The target is a tail tube GTA-gp10-like protein.

Target sequence: MAIEEKPFPLDVNEARGEVALWVDDVPLVLAAEMGRLSAVSTRLQCKSLNDLFLRLSDVEAAATVAGIELLTVKGKPLEAITKLKLKHFGDCRVAFLAVLAHHFDGEDPGNVEAADKAA

Starting nanobody, numbered sequentially along the chain: QVQLVESGGGSVQAGGSLRLSCAASGKTQNIILMGWFRQAPGKEREGVAALFLDEGTKYYADSVKGRFTVSLDNAKNTVYLQMNSLKPEDTALYYCAALVEEDDGDDDELLQTYWGQGTQVTVSA

The two are predicted to dock like this:
């Protein structure tokens, strides 16, 4: 009767900006906590947050692998990375941008002003 | 294309150490990541450790953290896995893998994972 669905098997706290991502059959939960974003930016040698946004939104293997490794808060990112094919980059890009959009107040860099004030 | 040759497997008693090597040859300039995976009988292949060639950053599965160390030769063509404090549950066929960005397109061709033949590690109690 009921067809077995493939529900997402990890807990996703959307209020905290967590985003679900499948790479092949590997479930991941991503989040853009400030420390993780800094780690990605450093790994990719980004010069600005805009540069980070462009690198993660492009079809680029090194940036995509870094995003999976460093933004995953639940799941097994190494397993996902080995199954990564170009057909998965669309979903990864969407997830990365969703994570960034949440962090920057809905795709607006309003958080940049807030961070500046919070100094 | 890339060829991977593993070596260094063998038998050791629990608590012992082994060092695996993976030499990459062929079109190696586009390797993004080299890593180690293992497969025990009746289980799915699982990731053990990996090294990102551009930045040298390392990744380890929780089950091996503190016991295994992955490293890269300066030539960036050979990756090692130093396995210390080995346990019987580490017994598996160990594979080297390389994720390569191909510059010559087939269909979804621009990324390819290459696998070695595997080297057996057996840890007896």
């Amino acid at each position: 009767m009921a067809i077995e669905e493939k529900p997402f098997p990890l807990d996703v706290n959307e209020a905290r900006g967590e985003v679900a991502l499948w790479v092949d059959d590997v479930p991941l939960v991503l989040a853009a906590e400030m420390g993780r974003l800094s780690a990605v930016s450093t790994r990719l040698q980004c010069k600005s947050l805009n540069d980070l946004f462009l690198r993660l939104s492009d079809v680029e293997a090194a940036a995509t692998v870094a995003g999976i490794e460093l933004l995953t808060v639940k799941g097994k990112p190494l397993e996902a990375i080995t199954k990564l094919k170009l057909k998965h980059f669309g979903d990864c890009r969407v997830a990365f941008l969703a994570v960034l959009a949440h962090h920057f107040d809905g795709e607006d860099p309003g958080n940049v002003e807030a961070a500046d004030k919070a100094a | 294309q890339v060829q991977l040759v593993e070596s260094g497997g063998g038998s050791v008693q629990a608590g012992g150490s082994l060092r695996l090597s993976c030499a990459a040859s062929g079109k190696t300039q586009n390797i993004i990541l080299m890593g180690w995976f293992r497969q025990a009988p009746g289980k799915e292949r699982e990731g053990v450790a990996a090294l990102f060639l551009d930045e040298g950053t390392k990744y380890y599965a929780d089950s091996v953290k503190g016991r295994f160390t992955v490293s890269l030769d300066n030539a960036k063509n050979t990756v090692y896995l130093q396995m210390n404090s080995l346990k019987p549950e580490d017994t598996a066929l160990y594979y080297c893998a390389a994720l390569v960005e191909e510059d010559d397109g087939d269909d979804d061709e621009l990324l390819q994972t290459y696998w070695g033949q595997g080297t057996q590690v057996t840890v007896s109690a």

All structures and outcomes described here come from computational predictions of the complex, assessed at its interface, and none has been measured.

Trial 1 changes the binder's leucine 111 to tryptophan, in CDR3, and is predicted to be harmless, with no clear gain. Leu111 rests against a nonpolar patch formed by the target's Ala61, Leu84 and Phe89. Tryptophan keeps Ala61 and Leu84, exchanges Phe89 for Val65, and makes a hydrogen bond to the backbone of the target's Ile81. Elsewhere, the binder's Glu109 gains a salt bridge to target Lys85, while its Glu55 loses one to target Arg43. The patch appears to accept a larger hydrophobic side chain, with gains and losses roughly cancelling. The starting design remains the incumbent, the best design so far.

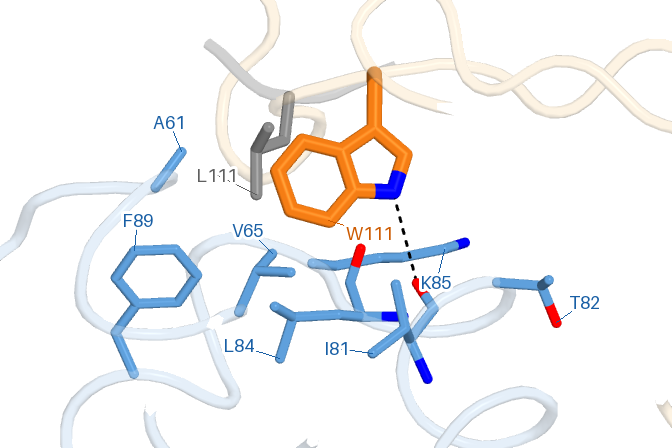
Leucine 111 to tryptophan near the target's Ala61, Val65, Ile81, Leu84 and Phe89, with the old side chain in gray, the new one in orange and target residues in blue. Dashes in these pictures mark polar contacts in a single prediction; a bond that most other predictions lack is treated as absent in the text.

Trial 2, tyrosine 59 to leucine in the binder's CDR2, is computed to be unfavorable. Tyr59 lies against Pro77 and Leu78 on a target helix. With leucine, the prediction gives no reliable placement of the binder, so the new contacts cannot be read. A flat aromatic ring often sits well against proline, and the shorter leucine may be unable to cover the same surface. Tyr59 stays.

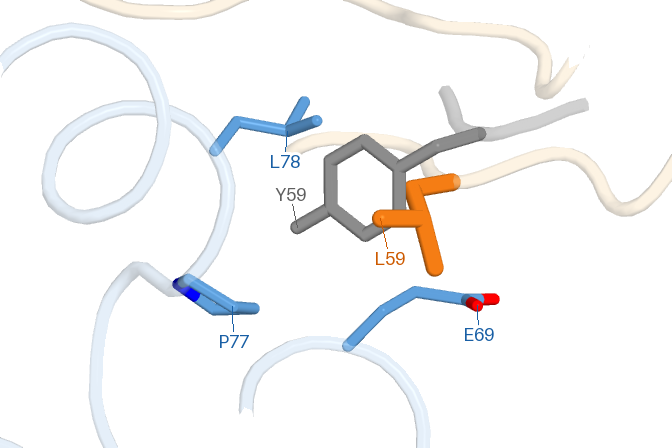
Tyrosine 59 to leucine, with the target's Glu69, Pro77 and Leu78.

In trial 3, the binder's glutamine 112 goes to leucine, and predicted affinity is essentially unchanged. This CDR3 glutamine only grazes Lys85 in a target loop, and leucine makes no lasting contact with the target. The binder's nearby Leu110 also loses its contact with target Leu86. Position 112 seems too peripheral for added hydrophobicity to find a partner, and the incumbent stands.

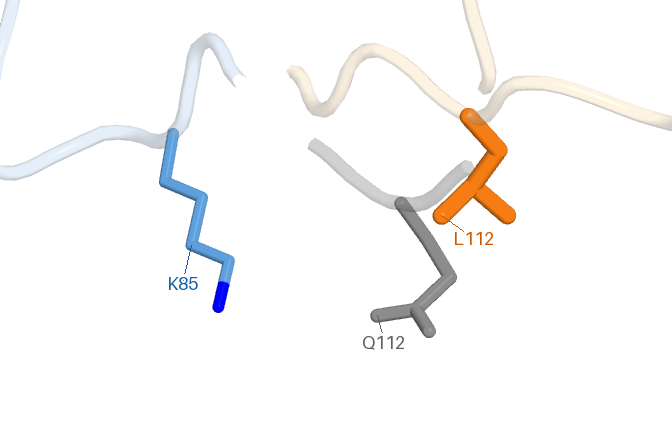
Glutamine 112 to leucine, beside the target's Lys85.

Trial 4 takes alanine 50 to tyrosine in the binder's CDR2, and predicted affinity decreases. Ala50 sets its methyl group against the target's Leu78, which also touches the binder's Phe37 and Tyr59. The tyrosine variant cannot be positioned on the target with confidence. A likely reason is that Leu78 is already closely surrounded, leaving too little room for an aromatic ring. Alanine is retained.

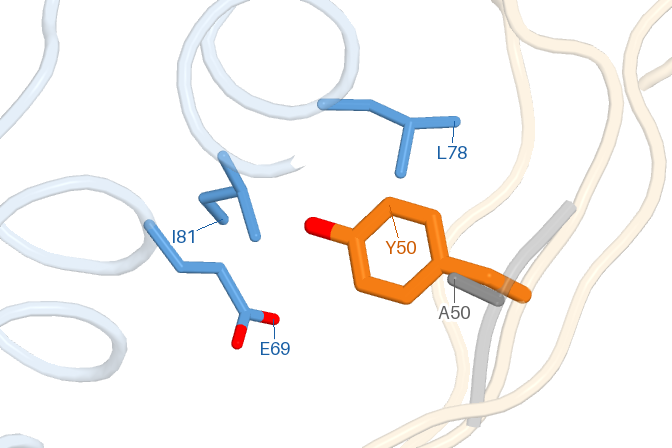
Alanine 50 to tyrosine, with the target's Glu69, Leu78 and Ile81.

The substitution in trial 5 is leucine 33 to isoleucine, in the binder's CDR1, and it is predicted to be harmful. Leu33 makes only glancing contact with the target's Ile81, and the isoleucine variant yields no dependable model of the complex. So light a contact does not explain the loss. Isoleucine has the same size but branches closer to the backbone, which might disturb the local fit of the binder's own loops. The incumbent keeps Leu33.

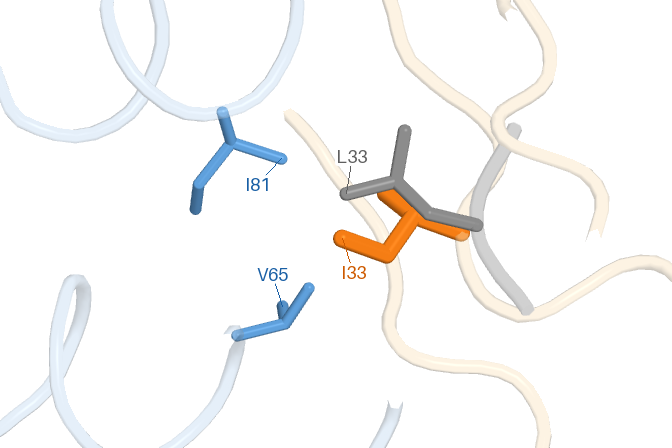
Leucine 33 to isoleucine, near the target's Val65 and Ile81.

Trial 6 changes the binder's glutamine 112 to tyrosine, which is computed to be unfavorable. The glutamine's faint contact with target Lys85 gives way to a complex whose arrangement is uncertain. Leucine also gave up that contact and was tolerated, so its loss is unlikely to be the cause. The larger, rigid ring may instead be hard to accommodate in this stretch of CDR3. Gln112 remains.

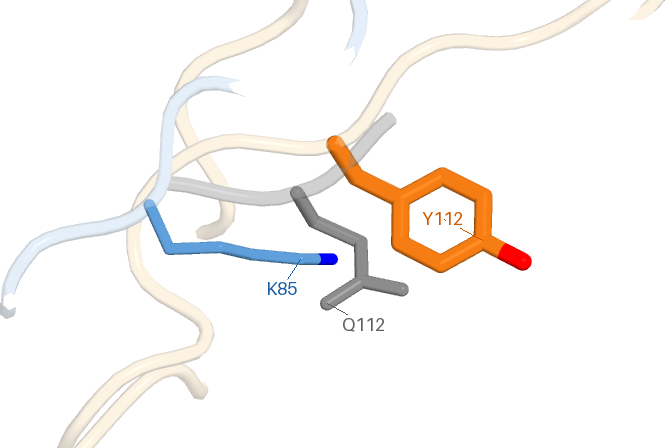
Glutamine 112 to tyrosine, beside the target's Lys85.

Trial 7 replaces the binder's alanine 50 with glutamine, and predicted affinity decreases. Alanine offers a compact nonpolar contact to the target's Leu78, whereas the glutamine variant has no trustworthy placement. Glutamine is slimmer and more flexible than tyrosine, but it is still much longer than alanine and brings a polar amide toward a hydrocarbon surface. Taken together, the two substitutions suggest that space is tight here, and Ala50 stays.

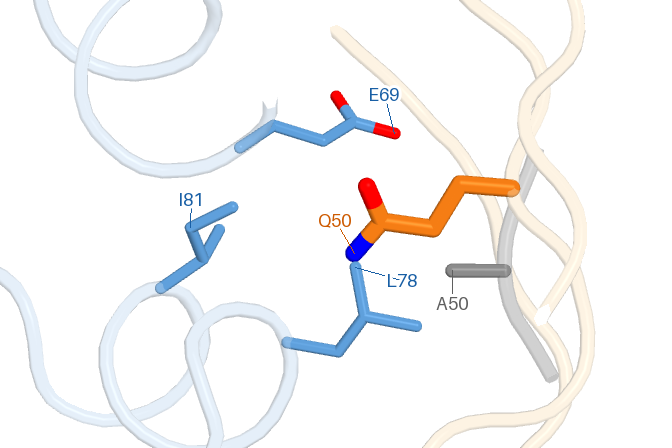
Alanine 50 to glutamine, with the target's Glu69, Leu78 and Ile81.

For trial 8, phenylalanine 52 to asparagine in the binder's CDR2, the computed effect is about neutral. Phe52 lies across the target's Val65, Glu69 and Ile81, a surface that a small polar side chain would be expected to cover less well. The contacts do not account for the even result, and because the asparagine variant's position on the target is uncertain, it is weak evidence that the ring is dispensable. The incumbent keeps phenylalanine.

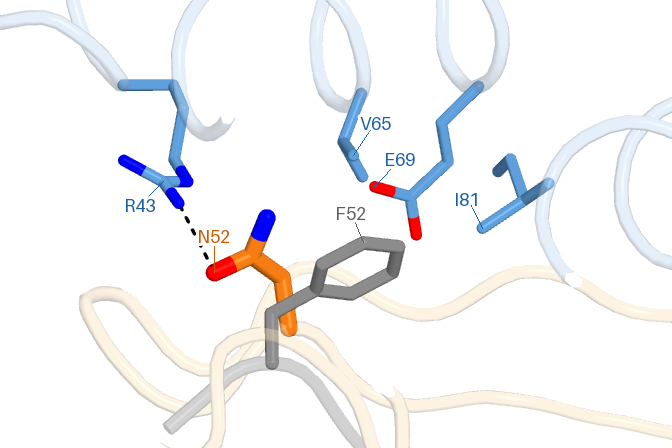
Phenylalanine 52 to asparagine, with the target's Arg43, Val65, Glu69 and Ile81.

Trial 9 changes aspartate 54 to alanine, in the binder's CDR2, and is predicted to be helpful. Neither side chain holds a consistent contact with the target, so direct interactions do not explain the gain. Removing a negative charge next to the binder's Glu55 could ease repulsion or alter the shape the loop prefers, but both ideas are conjecture. The design with Ala54 becomes the incumbent.

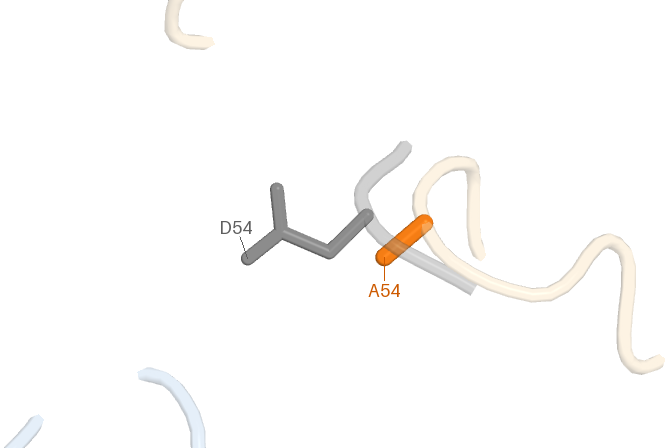
Aspartate 54 to alanine, with no target residue close enough to be drawn.

In trial 10, the binder's tyrosine 59 goes to isoleucine, and predicted affinity decreases sharply. Tyr59 covers the target's Pro77 and Leu78, and with isoleucine the prediction again fails to settle on a binding arrangement. Both aliphatic replacements have now fared worse, which suggests that hydrophobicity alone is insufficient and that the reach, flat face or hydroxyl of tyrosine matters. The incumbent, with Ala54 and Tyr59, stands.

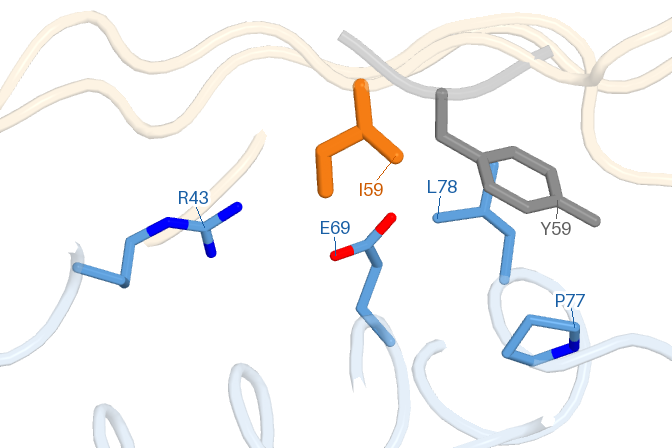
Tyrosine 59 to isoleucine, with the target's Arg43, Glu69, Pro77 and Leu78.

Trial 11, threonine 57 to glycine in the binder's CDR2, is computed to be strongly favorable. In the incumbent, Thr57 both leans on and hydrogen-bonds to Arg43, on a target helix. Glycine gives up the bond and only brushes the arginine, so no new contact at this position accounts for the result. An exposed hydrogen bond can be worth little because water competes for both partners. Glycine may also let the loop adopt a better backbone shape or leave more room for Arg43. Gly57 joins Ala54 in the new incumbent.

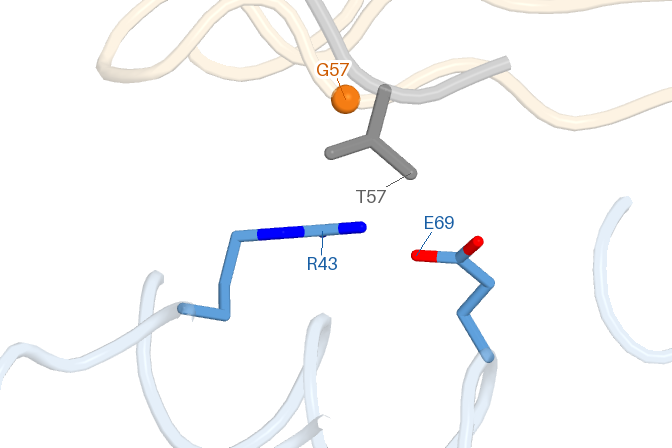
Threonine 57 to glycine, near the target's Arg43 and Glu69.

Trial 12 takes aspartate 106 to asparagine in the binder's CDR3, a substitution predicted to be harmless but no improvement. The residue belongs to a run of acidic side chains, and neither version engages the target in a sustained way. Neutralizing this charge while preserving its shape appears to matter little, so removing an acid is not a general route to improvement. Asp106 is kept.

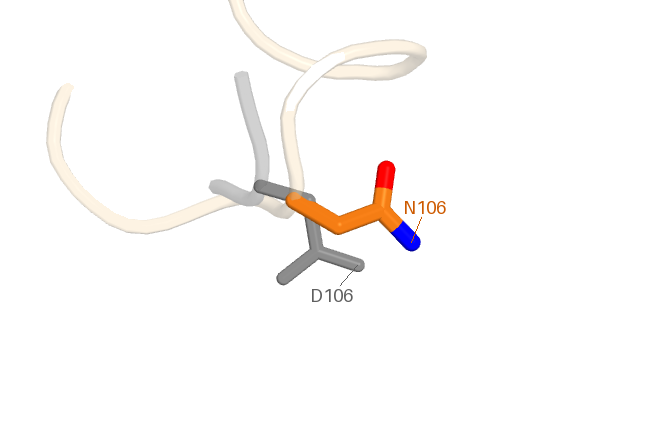
Aspartate 106 to asparagine, with no target residue near enough to be shown.

With trial 13, leucine 99 to phenylalanine in the binder's CDR3, predicted affinity increases. Leu99 only just reaches the target's Val65 and Ile81. Phenylalanine makes fuller contact with both and extends to Leu84, while the binder's Leu111 gains a contact with target Leu86. The larger ring plausibly fills space that leucine left open between these nonpolar side chains, shielding more of them from water. Phe99 is carried forward with Ala54 and Gly57.

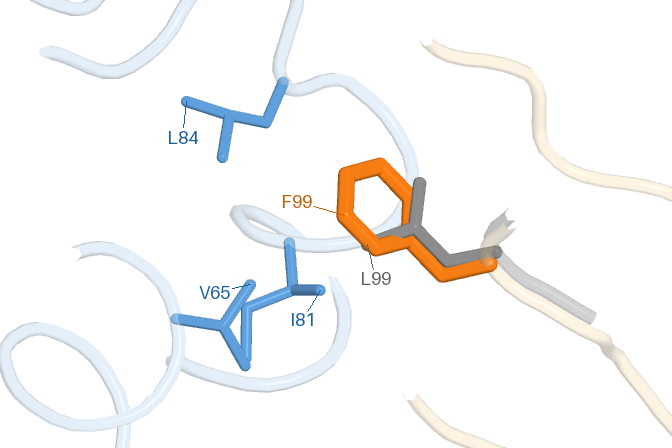
Leucine 99 to phenylalanine, with the target's Val65, Ile81 and Leu84.

Trial 14 changes the binder's glutamate 109 to aspartate, in CDR3, and the computed effect is neutral. The side chain becomes shorter and keeps its charge, and neither form has a persistent partner on the target. The binder's Phe52 picks up a contact with target Ile81, without a clear overall benefit. Side-chain length seems unimportant here in this design, and the incumbent retains Glu109.

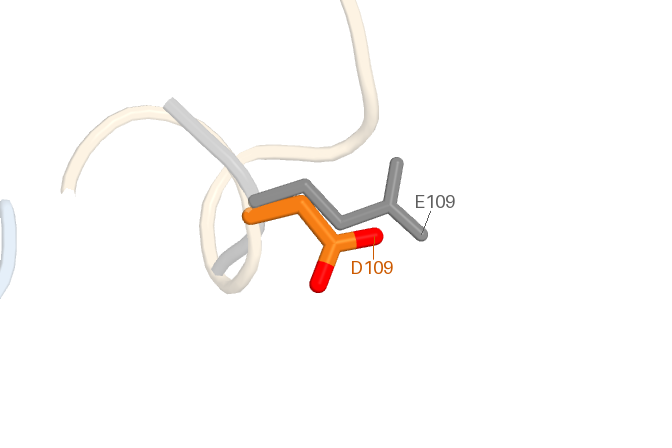
Glutamate 109 to aspartate, with no target residue within drawing range.

Trial 15, the binder's leucine 111 to asparagine, is predicted to be very harmful. In the incumbent, Leu111 nestles against the target's Lys85, Leu86 and Phe89 and forms a backbone hydrogen bond with Lys85. Asparagine loses that bond and only skims the target's Ala61, Leu84 and Phe89. The binder's Asp107 also loses contact with target Leu86, though its Glu101 gains one with target Ala61. Since tryptophan was tolerated in the starting design, the likely requirement is a sizeable hydrophobic side chain, which a small polar amide cannot supply. Leu111 stays.

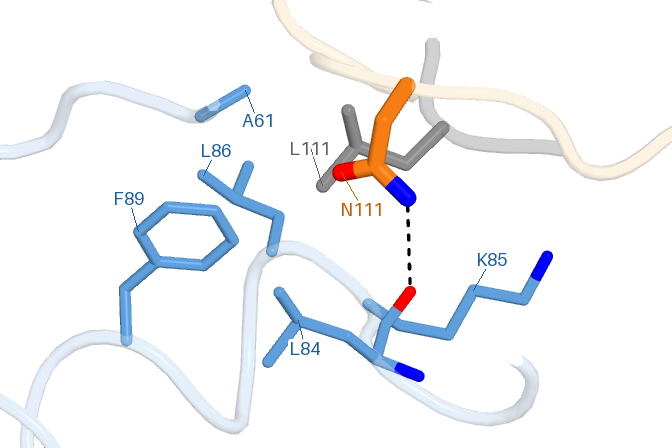
Leucine 111 to asparagine, with the target's Ala61, Leu84, Lys85, Leu86 and Phe89.

The best design overall is the incumbent from trial 13, carrying aspartate 54 to alanine, threonine 57 to glycine and leucine 99 to phenylalanine. Its predicted affinity is far higher than that of the starting design, and its interface is modelled with confidence.

Final sequence: QVQLVESGGGSVQAGGSLRLSCAASGKTQNIILMGWFRQAPGKEREGVAALFLAEGGKYYADSVKGRFTVSLDNAKNTVYLQMNSLKPEDTALYYCAAFVEEDDGDDDELLQTYWGQGTQVTVSA

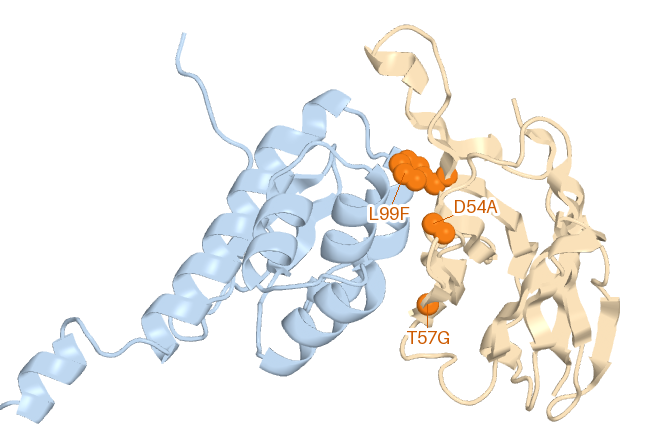
The whole final complex, with the target in pale blue, the binder in pale orange and the side chains that differ from the start as orange spheres.

On this target, the predictions favor close coverage of a largely hydrophobic surface. They favor an aromatic ring at binder position 99, against the target's Val65, Ile81 and Leu84, and a substantial hydrophobic residue at 111, where leucine meets the target's Lys85, Leu86 and Phe89. Around the target's Pro77 and Leu78, they favor tyrosine at binder position 59 and a small alanine at 50. Leucine is preferred to isoleucine at binder position 33, beside target Ile81.

Other contacts in the final model were not tested by substitution. The binder's Phe37 touches target Leu78 and joins Trp115 and Thr113 around target Thr82, whose backbone hydrogen-bonds to Thr113. The binder's Asp107 and Leu110 lie against target Leu86, and its Glu44 forms a salt bridge with target Lys76.

In the binder's CDR2, the predictions favor alanine at 54 and glycine at 57, even at the cost of a hydrogen bond to target Arg43, while the role of Phe52 remains unsettled. Conservative changes at binder positions 106 and 109 offer no computed gain. The predictions argue against larger side chains at 50, branched aliphatic ones at 59, tyrosine at 112 and a small polar residue at 111.